The target is a multicopper oxidase domain-containing protein from Actinomycetes.

Target sequence: MWTINNKPYKPGTPIATPRIGDVEVWRFITDIRHPIHVHLNPFQVLSRNNKPPGRFDHGWKDTVDVAPAEAAEVIVRFTDYRGTYLVHCHNLEHEDMAMMADFVTV

Starting minibinder: QMELNDENKKILFDKIRRYIERRKEKYGEDEDEVEDLINRIFSLIDDTKEDKDVEEIYVSLLSDDDEPGGLLLIFRLKPRPGSKYKLQ

Predicted structure:
């Protein structure tokens, strides 16, 4: 379970437990540029700062690059397989796991 | 994760400001640029909270104190039926 007090990544405390068949919109906001990777299902980028997605955002993606103080929205349909999966920033060049979290499809 | 309500928003704003201010001090960032960044992030959070196309909003905050550092807010939006949020 994640809290506002934020702790280093802890397996078994997912940020989301979507059901198979659910559709959710995830909005990412960052203070510096981060490429965000969502495991399992590819997603579609819906918008950036309430505007249409950029030229290279179209199609099915597994990663979205988010600029400082940008709100990027992706839509995910949770299909296929129940399990535990990751969402994380790809821009980590170190062993720190603070920028990752689990979600569990049920 | 936590529901995005008025009380939790205040806590979230405080945590974000403290994080970015600490980063500013650590790396000698410009005060005016940092305040602008904070205000833009807060405006985006307010916009998220006021989104009429969603039923429920939950937030997770991820942060990293190592170089280059950073924070990531993940808002989970539960769209209302018939909302603008659709697979394309």
């Amino acid at each position: 379970m994640w809290t506002i007090n934020n702790k280093p990544y802890k397996p078994g405390t997912p940020i989301a437990t979507p059901r198979i068949g659910d559709v959710e919109v995830w909005r990412f906001i960052t203070d510096i540029r981060h490429p965000i990777h969502v495991h399992l299902n590819p997603f579609q980028v819906l918008s950036r700062n309430n505007k249409p997605p950029g030229r290279f955002d179209h199609g099915w993606k597994d990663t979205v690059d988010v600029a400082p103080a940008e709100a990027a929205e992706v839509i995910v349909r949770f299909t296929d397989y129940r399990g535990t999966y990751l969402v994380h920033c790809h821009n980590l060049e170190h062993e720190d796991m603070a920028m990752m979290a689990d979600f569990v499809t049920v | 994760q936590m529901e995005l309500n008025d009380e939790n928003k205040k806590i979230l704003f405080d945590k974000i400001r403290r994080y970015i201010e600490r980063r500013k001090e650590k790396y000698g960032e410009d005060e005016d640029e940092v305040e602008d960044l904070i205000n833009r992030i807060f405006s985006l959070i307010d916009d998220t909270k006021e989104d009429k196309d969603v039923e429920e909003i939950y937030v997770s905050l991820l942060s990293d104190d190592d170089e280059p550092g950073g924070l990531l807010l993940i808002f989970r939006l539960k769209p209302r039926p018939g909302s603008k949020y659709k697979l394309q």

Every structure here is computed, and every verdict on binding comes from a prediction of the interface rather than a measurement.

Q: The first mutant has lysine in place of the binder's Ser60, which touches target Ile15, and tyrosine in place of its Phe75, which rests against target Arg27 and Ile29. Is it likely to gain or lose affinity?

A: Likely to lose it, so the starting design remains the incumbent. Lys60 still reaches target Ile15, but Tyr75 leaves target Ile29, and target Arg27 loses a salt bridge. A hydroxyl may suit this greasy spot poorly, though either mutation could be responsible.

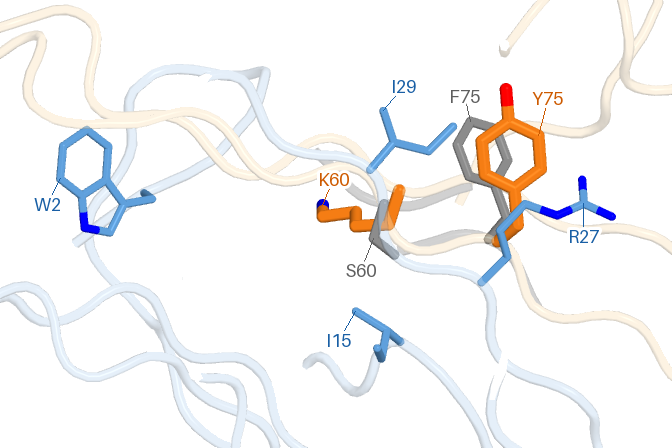
Tyrosine for Phe75 and lysine for Ser60 near target Ile15, Arg27 and Ile29, with old side chains gray, new ones orange and target residues blue. These views use one predicted model apiece and draw its polar contacts as dashes; the discussion ignores those that don't recur across predictions.

Q: Take tyrosine in place of Arg40, on the binder's second helix against target Ala69, and glutamine in place of Leu71, on its second strand against target Asp31. Is predicted affinity enhanced over the incumbent?

A: No, greatly diminished. Tyr40 reaches target Asn49 and Asn50, and Gln71 hydrogen-bonds to target Asn6. But the binder shifts, and its Leu37 and Ile41 lose contacts, which the new bonds apparently cannot repay.

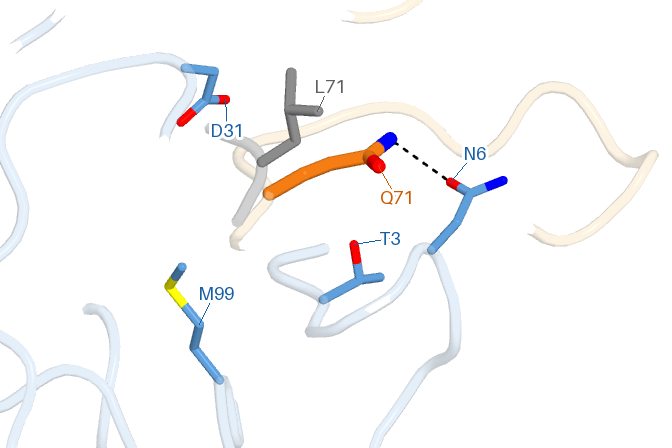
Glutamine for Leu71, with target Asn6 and Asp31.

Q: The binder's Ile74 lies among target Ile15, Trp26, Phe28 and Val87, while its Pro79 grazes target Val23 and Val25. How would you describe the impact of tryptophan in place of each?

A: Negative, the model suggests. Trp74 adds target Ala101 and Trp79 settles against target Val23 through Val25, yet the binder's Ser60, Asp64 and Gln88 lose contacts. The added bulk may unseat other parts of the interface.

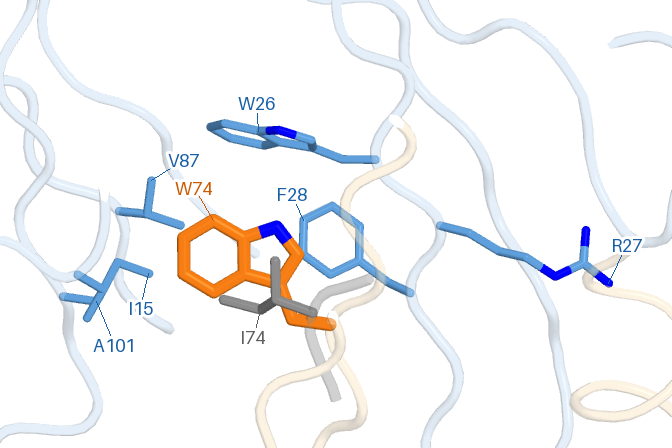
Tryptophan for Ile74, with target Ile15, Trp26, Phe28, Val87 and Ala101.

Q: Consider histidine in place of the binder's Tyr19, which skims target Asp31, and asparagine in place of Phe75, against target Arg27 and Ile29. Does this strengthen, weaken or preserve binding?

A: It weakens it greatly, by this estimate. His19 remains marginal, while Asn75 keeps the backbone bond to target Arg27 but gives up the ring's packing. That loss is a plausible cause, although the mutations come together.

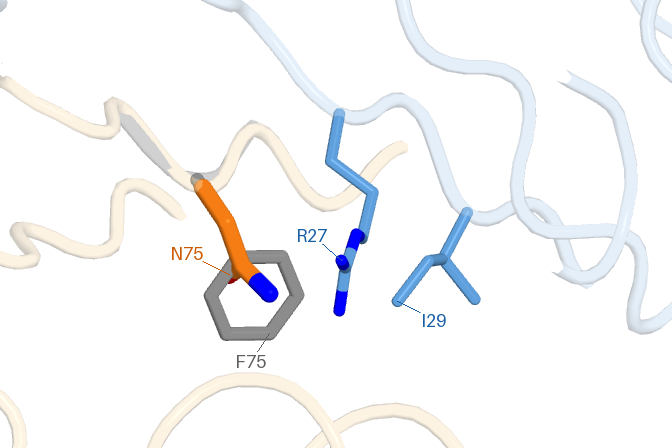
Asparagine for Phe75, with target Arg27 and Ile29.

Q: In which direction does binding move with histidine in place of the binder's Gln1, at the interface's fringe, and threonine in place of Ile74, in the target's hydrophobic patch?

A: Downward, in the prediction. His1 stays peripheral, and Thr74 holds target Trp26 and Phe28 but loses Ile15 and Val87. A smaller, more polar side chain probably underfills the patch.

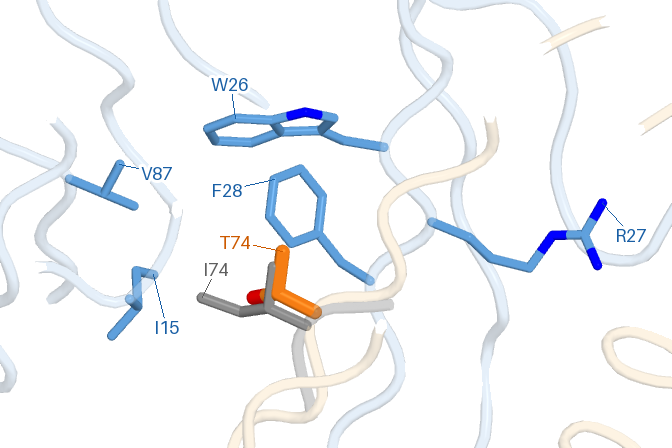
Threonine for Ile74, with target Ile15, Trp26, Phe28 and Val87.

Q: Ile20, on the binder's first helix, only brushes target Asp31. With phenylalanine in place of it, is the mutant likely to gain or lose affinity?

A: Likely to gain, and it becomes the incumbent. Phe20 lies against target Asp31, while the binder's Tyr19 now hydrogen-bonds to that aspartate and its Lys15 to target Asn6. The larger ring seems to seat this helix better, despite some contacts lost elsewhere.

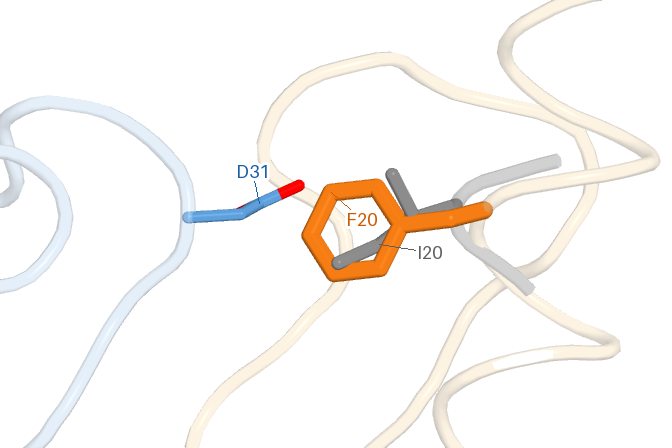
Phenylalanine for Ile20, with target Asp31.

Q: Now put glutamine in place of the binder's Tyr19, which touches and hydrogen-bonds to target Asp31. Is predicted affinity enhanced?

A: No, comparable, and the incumbent stays. Gln19 makes no lasting contact, but the binder's Arg23 and Ile41 gain contacts with target Asp31. They may compensate, leaving the tyrosine's bond dispensable.

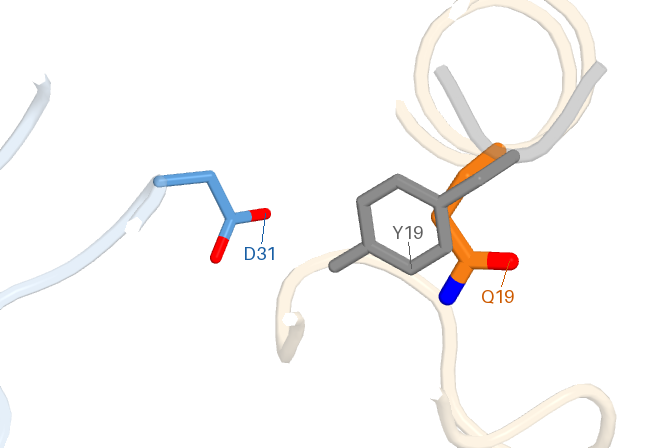
Glutamine for Tyr19, with target Asp31.

Q: Leu61, on the binder's first strand, bonds through its backbone to target Asn5. What is the impact of isoleucine in place of it?

A: Negative for predicted binding. The backbone bonding survives, though the binder's Lys15 loses its bond to target Asn6 and its Leu72 leaves target Cys89. Nothing at the mutated position itself explains the drop.

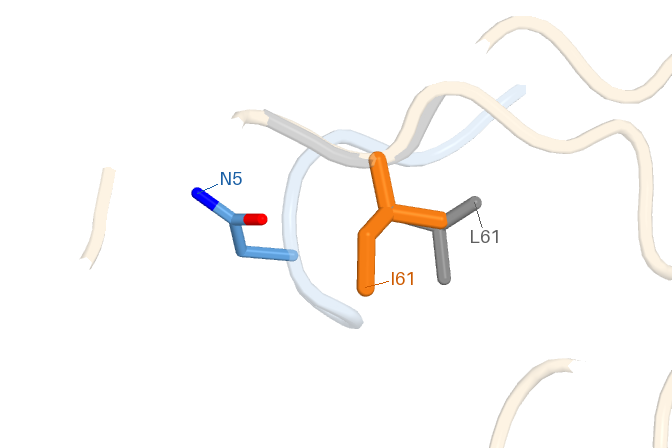
Isoleucine for Leu61, with target Asn5.

Q: Next come proline in place of Glu67, in a binder loop skirting target Asn91, His94 and Met97, and methionine in place of Leu77, paired with target Val25. Is binding strengthened, weakened or preserved?

A: Greatly weakened, by this estimate. Pro67 has no stable contact, Met77 adds target Arg27, and the binder's Lys78 loses its salt bridge to target Glu24. Proline may distort the loop, but this mutant alone cannot assign blame.

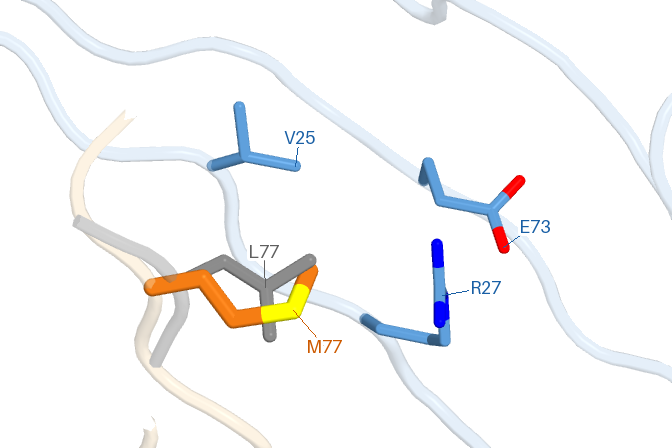
Methionine for Leu77, with target Val25, Arg27 and Glu73.

Q: The binder's Leu62 nestles against target Ile4, Met99 and Met100. Which way does isoleucine in place of it push binding?

A: Downward, as modelled. Ile62 trades target Met100 for Trp2, and the binder's Lys78 salt bridge disappears. Branching nearer the backbone probably fits less well here, even with hydrophobicity maintained.

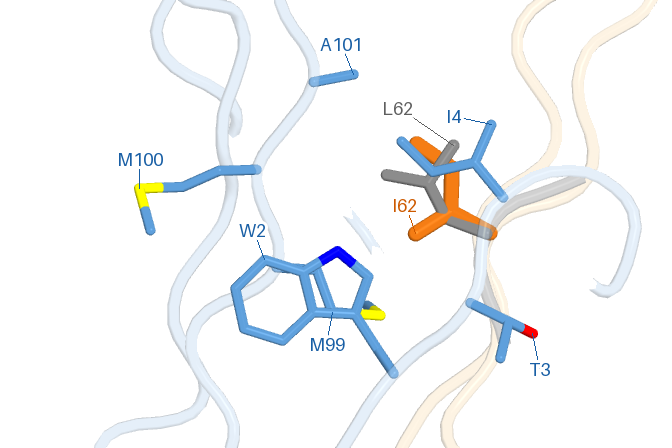
Isoleucine for Leu62, with target Trp2, Ile4, Met99 and Met100.

Q: The binder's Arg76 touches target Ala16 and Trp26 and forms a salt bridge with Glu24; its Pro79 grazes target Val23 through Val25. With glutamine in place of Arg76 and leucine in place of Pro79, is affinity likely to rise or fall?

A: Likely to rise, and both mutations pass into the new incumbent. Gln76 keeps the same neighbours, with a hydrogen bond replacing the salt bridge, and Leu79 covers target Val23 and Val25. Leucine on valine is a natural hydrophobic match, but the credit belongs to the pair.

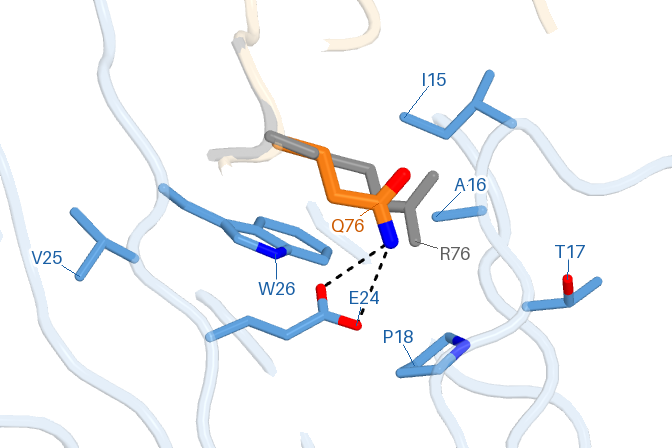
Glutamine for Arg76, with target Ala16, Glu24 and Trp26.

Q: Methionine in place of the binder's Leu77, opposite target Val25, now appears alone. Is predicted affinity enhanced over the incumbent?

A: No, comparable, so leucine stays. Met77 keeps its hold on target Val25 and also touches target Glu73. This tolerance points toward Pro67 as the earlier trouble, although the incumbent has since changed.

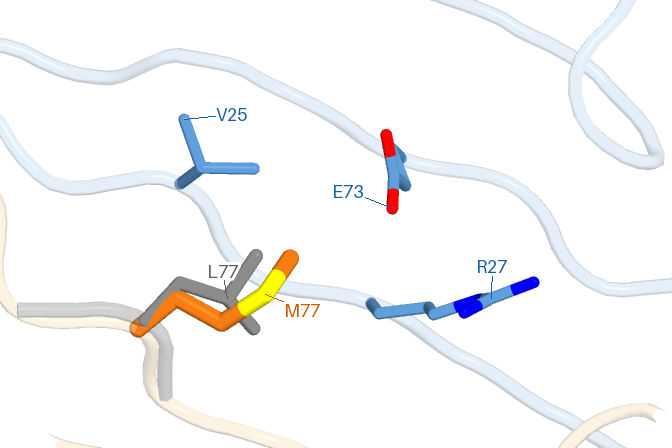
Methionine for Leu77, with target Val25, Arg27 and Glu73.

Q: How would you describe the impact of glutamine in place of the binder's Phe20, which lies against target Asp31?

A: Strongly negative, the model says. Gln20 hardly reaches the aspartate, and the binder's Tyr19, Ile41 and Leu44 lose contacts. Together with the isoleucine result, this suggests that a large hydrophobic ring helps position the helices.

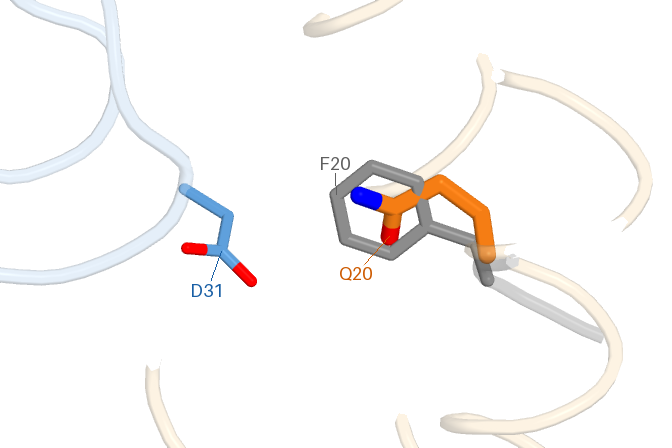
Glutamine for Phe20, with target Asp31.

Q: The binder's Lys78 lies along target Glu24 and forms a salt bridge with it. Does serine in place of it strengthen, weaken or preserve binding?

A: Weakens it, by this estimate. Ser78 keeps no consistent target contact. Serine lacks both lysine's reach and its positive charge, and either could matter beside a glutamate.

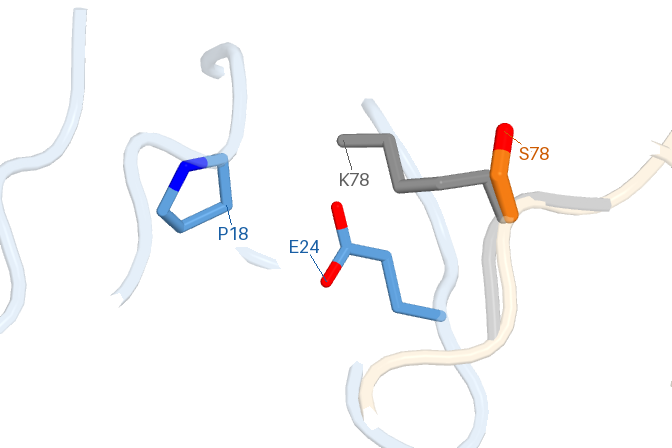
Serine for Lys78, with target Pro18 and Glu24.

Q: On the binder's helices, Lys15 touches target Asn6 and Leu37 touches target Ala69. Where does binding go with alanine in place of Lys15 and aspartate in place of Leu37?

A: Nowhere much, in the prediction, and the incumbent stands. Ala15 is only just within reach of target Asn6, and Asp37 makes no regular contact. Both original contacts appear to contribute little.

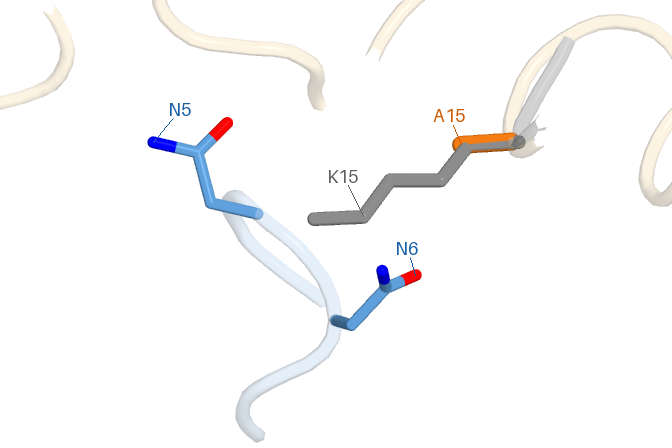
Alanine for Lys15, with target Asn5 and Asn6.

Q: Take histidine in place of the binder's Phe75, against target Arg27 and Ile29, and arginine in place of Gln76, hydrogen-bonded to target Glu24. Is a gain or loss of affinity likely?

A: A large loss is likely. Arg76 restores its salt bridge, but His75 leaves target Ile29, and the binder's first strand loses backbone bonds to target Thr3 and Asn5. Every replacement for Phe75 has lost that isoleucine contact, which implicates it, though none was tested alone.

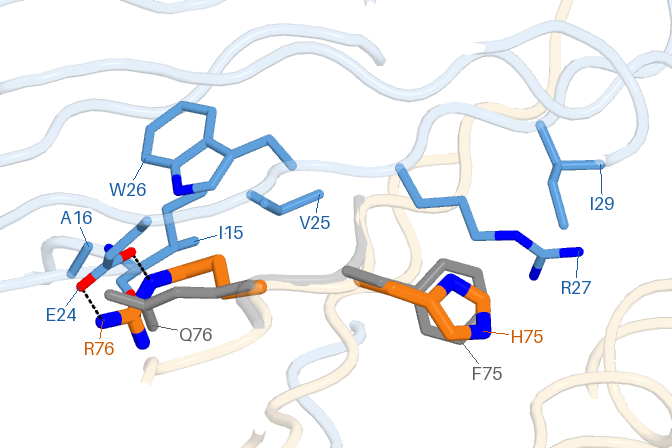
Arginine for Gln76 and histidine for Phe75, with target Glu24, Trp26, Arg27 and Ile29.

Q: Does lysine in place of the binder's Leu77, paired with target Val25, enhance predicted affinity?

A: No, it diminishes it. Lys77 keeps the pairing and even gains a salt bridge to target Glu73. Since leucine and methionine both serve, the site probably prefers an uncharged, greasy side chain; the bridge may not repay the cost of shielding a charge from water.

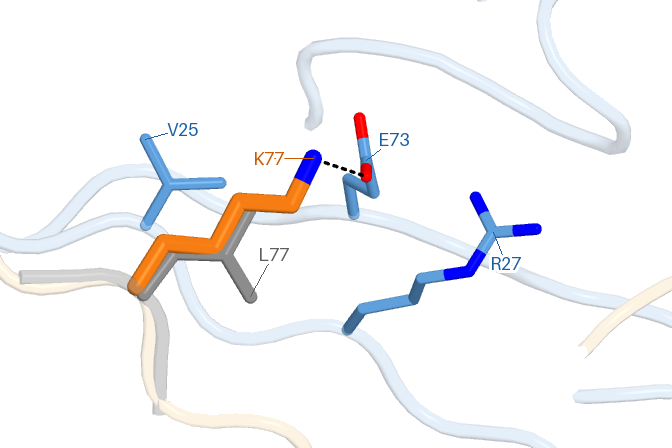
Lysine for Leu77, with target Val25, Arg27 and Glu73.

Q: The binder's Ser63 hydrogen-bonds to target Thr3, and its Gln76 to target Glu24. What is the impact of leucine in place of Ser63 and glutamate in place of Gln76?

A: Negligible, most likely, so neither is kept. Leu63 retains backbone pairing with target Thr3. Glu76 sits near the like charge of target Glu24 but bonds to the backbone of target Thr17, perhaps offsetting the repulsion.

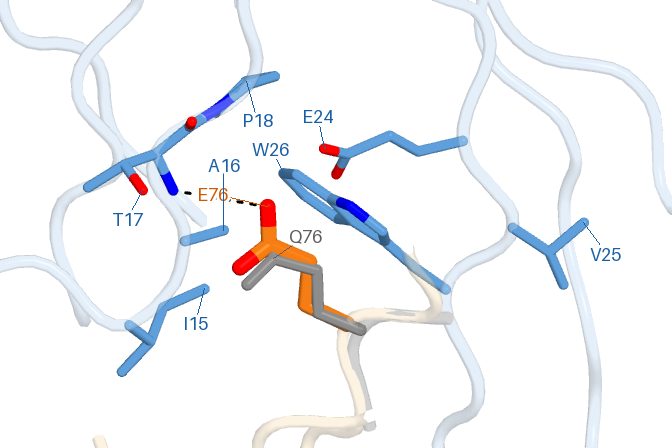
Glutamate for Gln76, with target Ala16, Thr17, Glu24 and Trp26.

The best design overall carries phenylalanine in place of Ile20, glutamine in place of Arg76 and leucine in place of Pro79. Its modelled interface is confident, and it is predicted to bind far better than the start.

Final sequence: QMELNDENKKILFDKIRRYFERRKEKYGEDEDEVEDLINRIFSLIDDTKEDKDVEEIYVSLLSDDDEPGGLLLIFQLKLRPGSKYKLQ

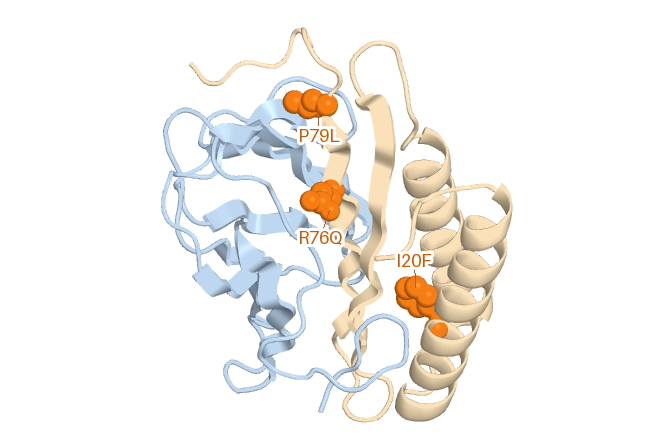
The final complex, with the target pale blue, the binder pale orange and side chains that differ from the start as orange spheres.

What, then, does this target want? The predictions favor a binder whose second strand pairs backbone to backbone with target Val25, Arg27, Ile29 and Asp31, while its first strand pairs with target Thr3 and Asn5. On that frame they favor well-fitted hydrophobic side chains at binder positions: leucine at 62 against the target's methionines, isoleucine at 74 in the patch around target Phe28, phenylalanine at 75 over target Ile29, and leucine or methionine at 77. They also favor phenylalanine at 20, lysine at 78 facing target Glu24, and glutamine at 76 together with leucine at 79. Binder positions 15, 19, 37 and 63 appear more forgiving.

The predictions argue against isoleucine at binder positions 61 and 62, glutamine at 20, lysine at 77 and serine at 78. Less certainly, because the evidence comes from paired mutations, they disfavor polar groups at 75, much larger or smaller residues at 74, proline at 67, and changes to 40 and 71 that shift the binder. A new hydrogen bond or salt bridge seems worth little when it comes at the expense of the hydrophobic fit.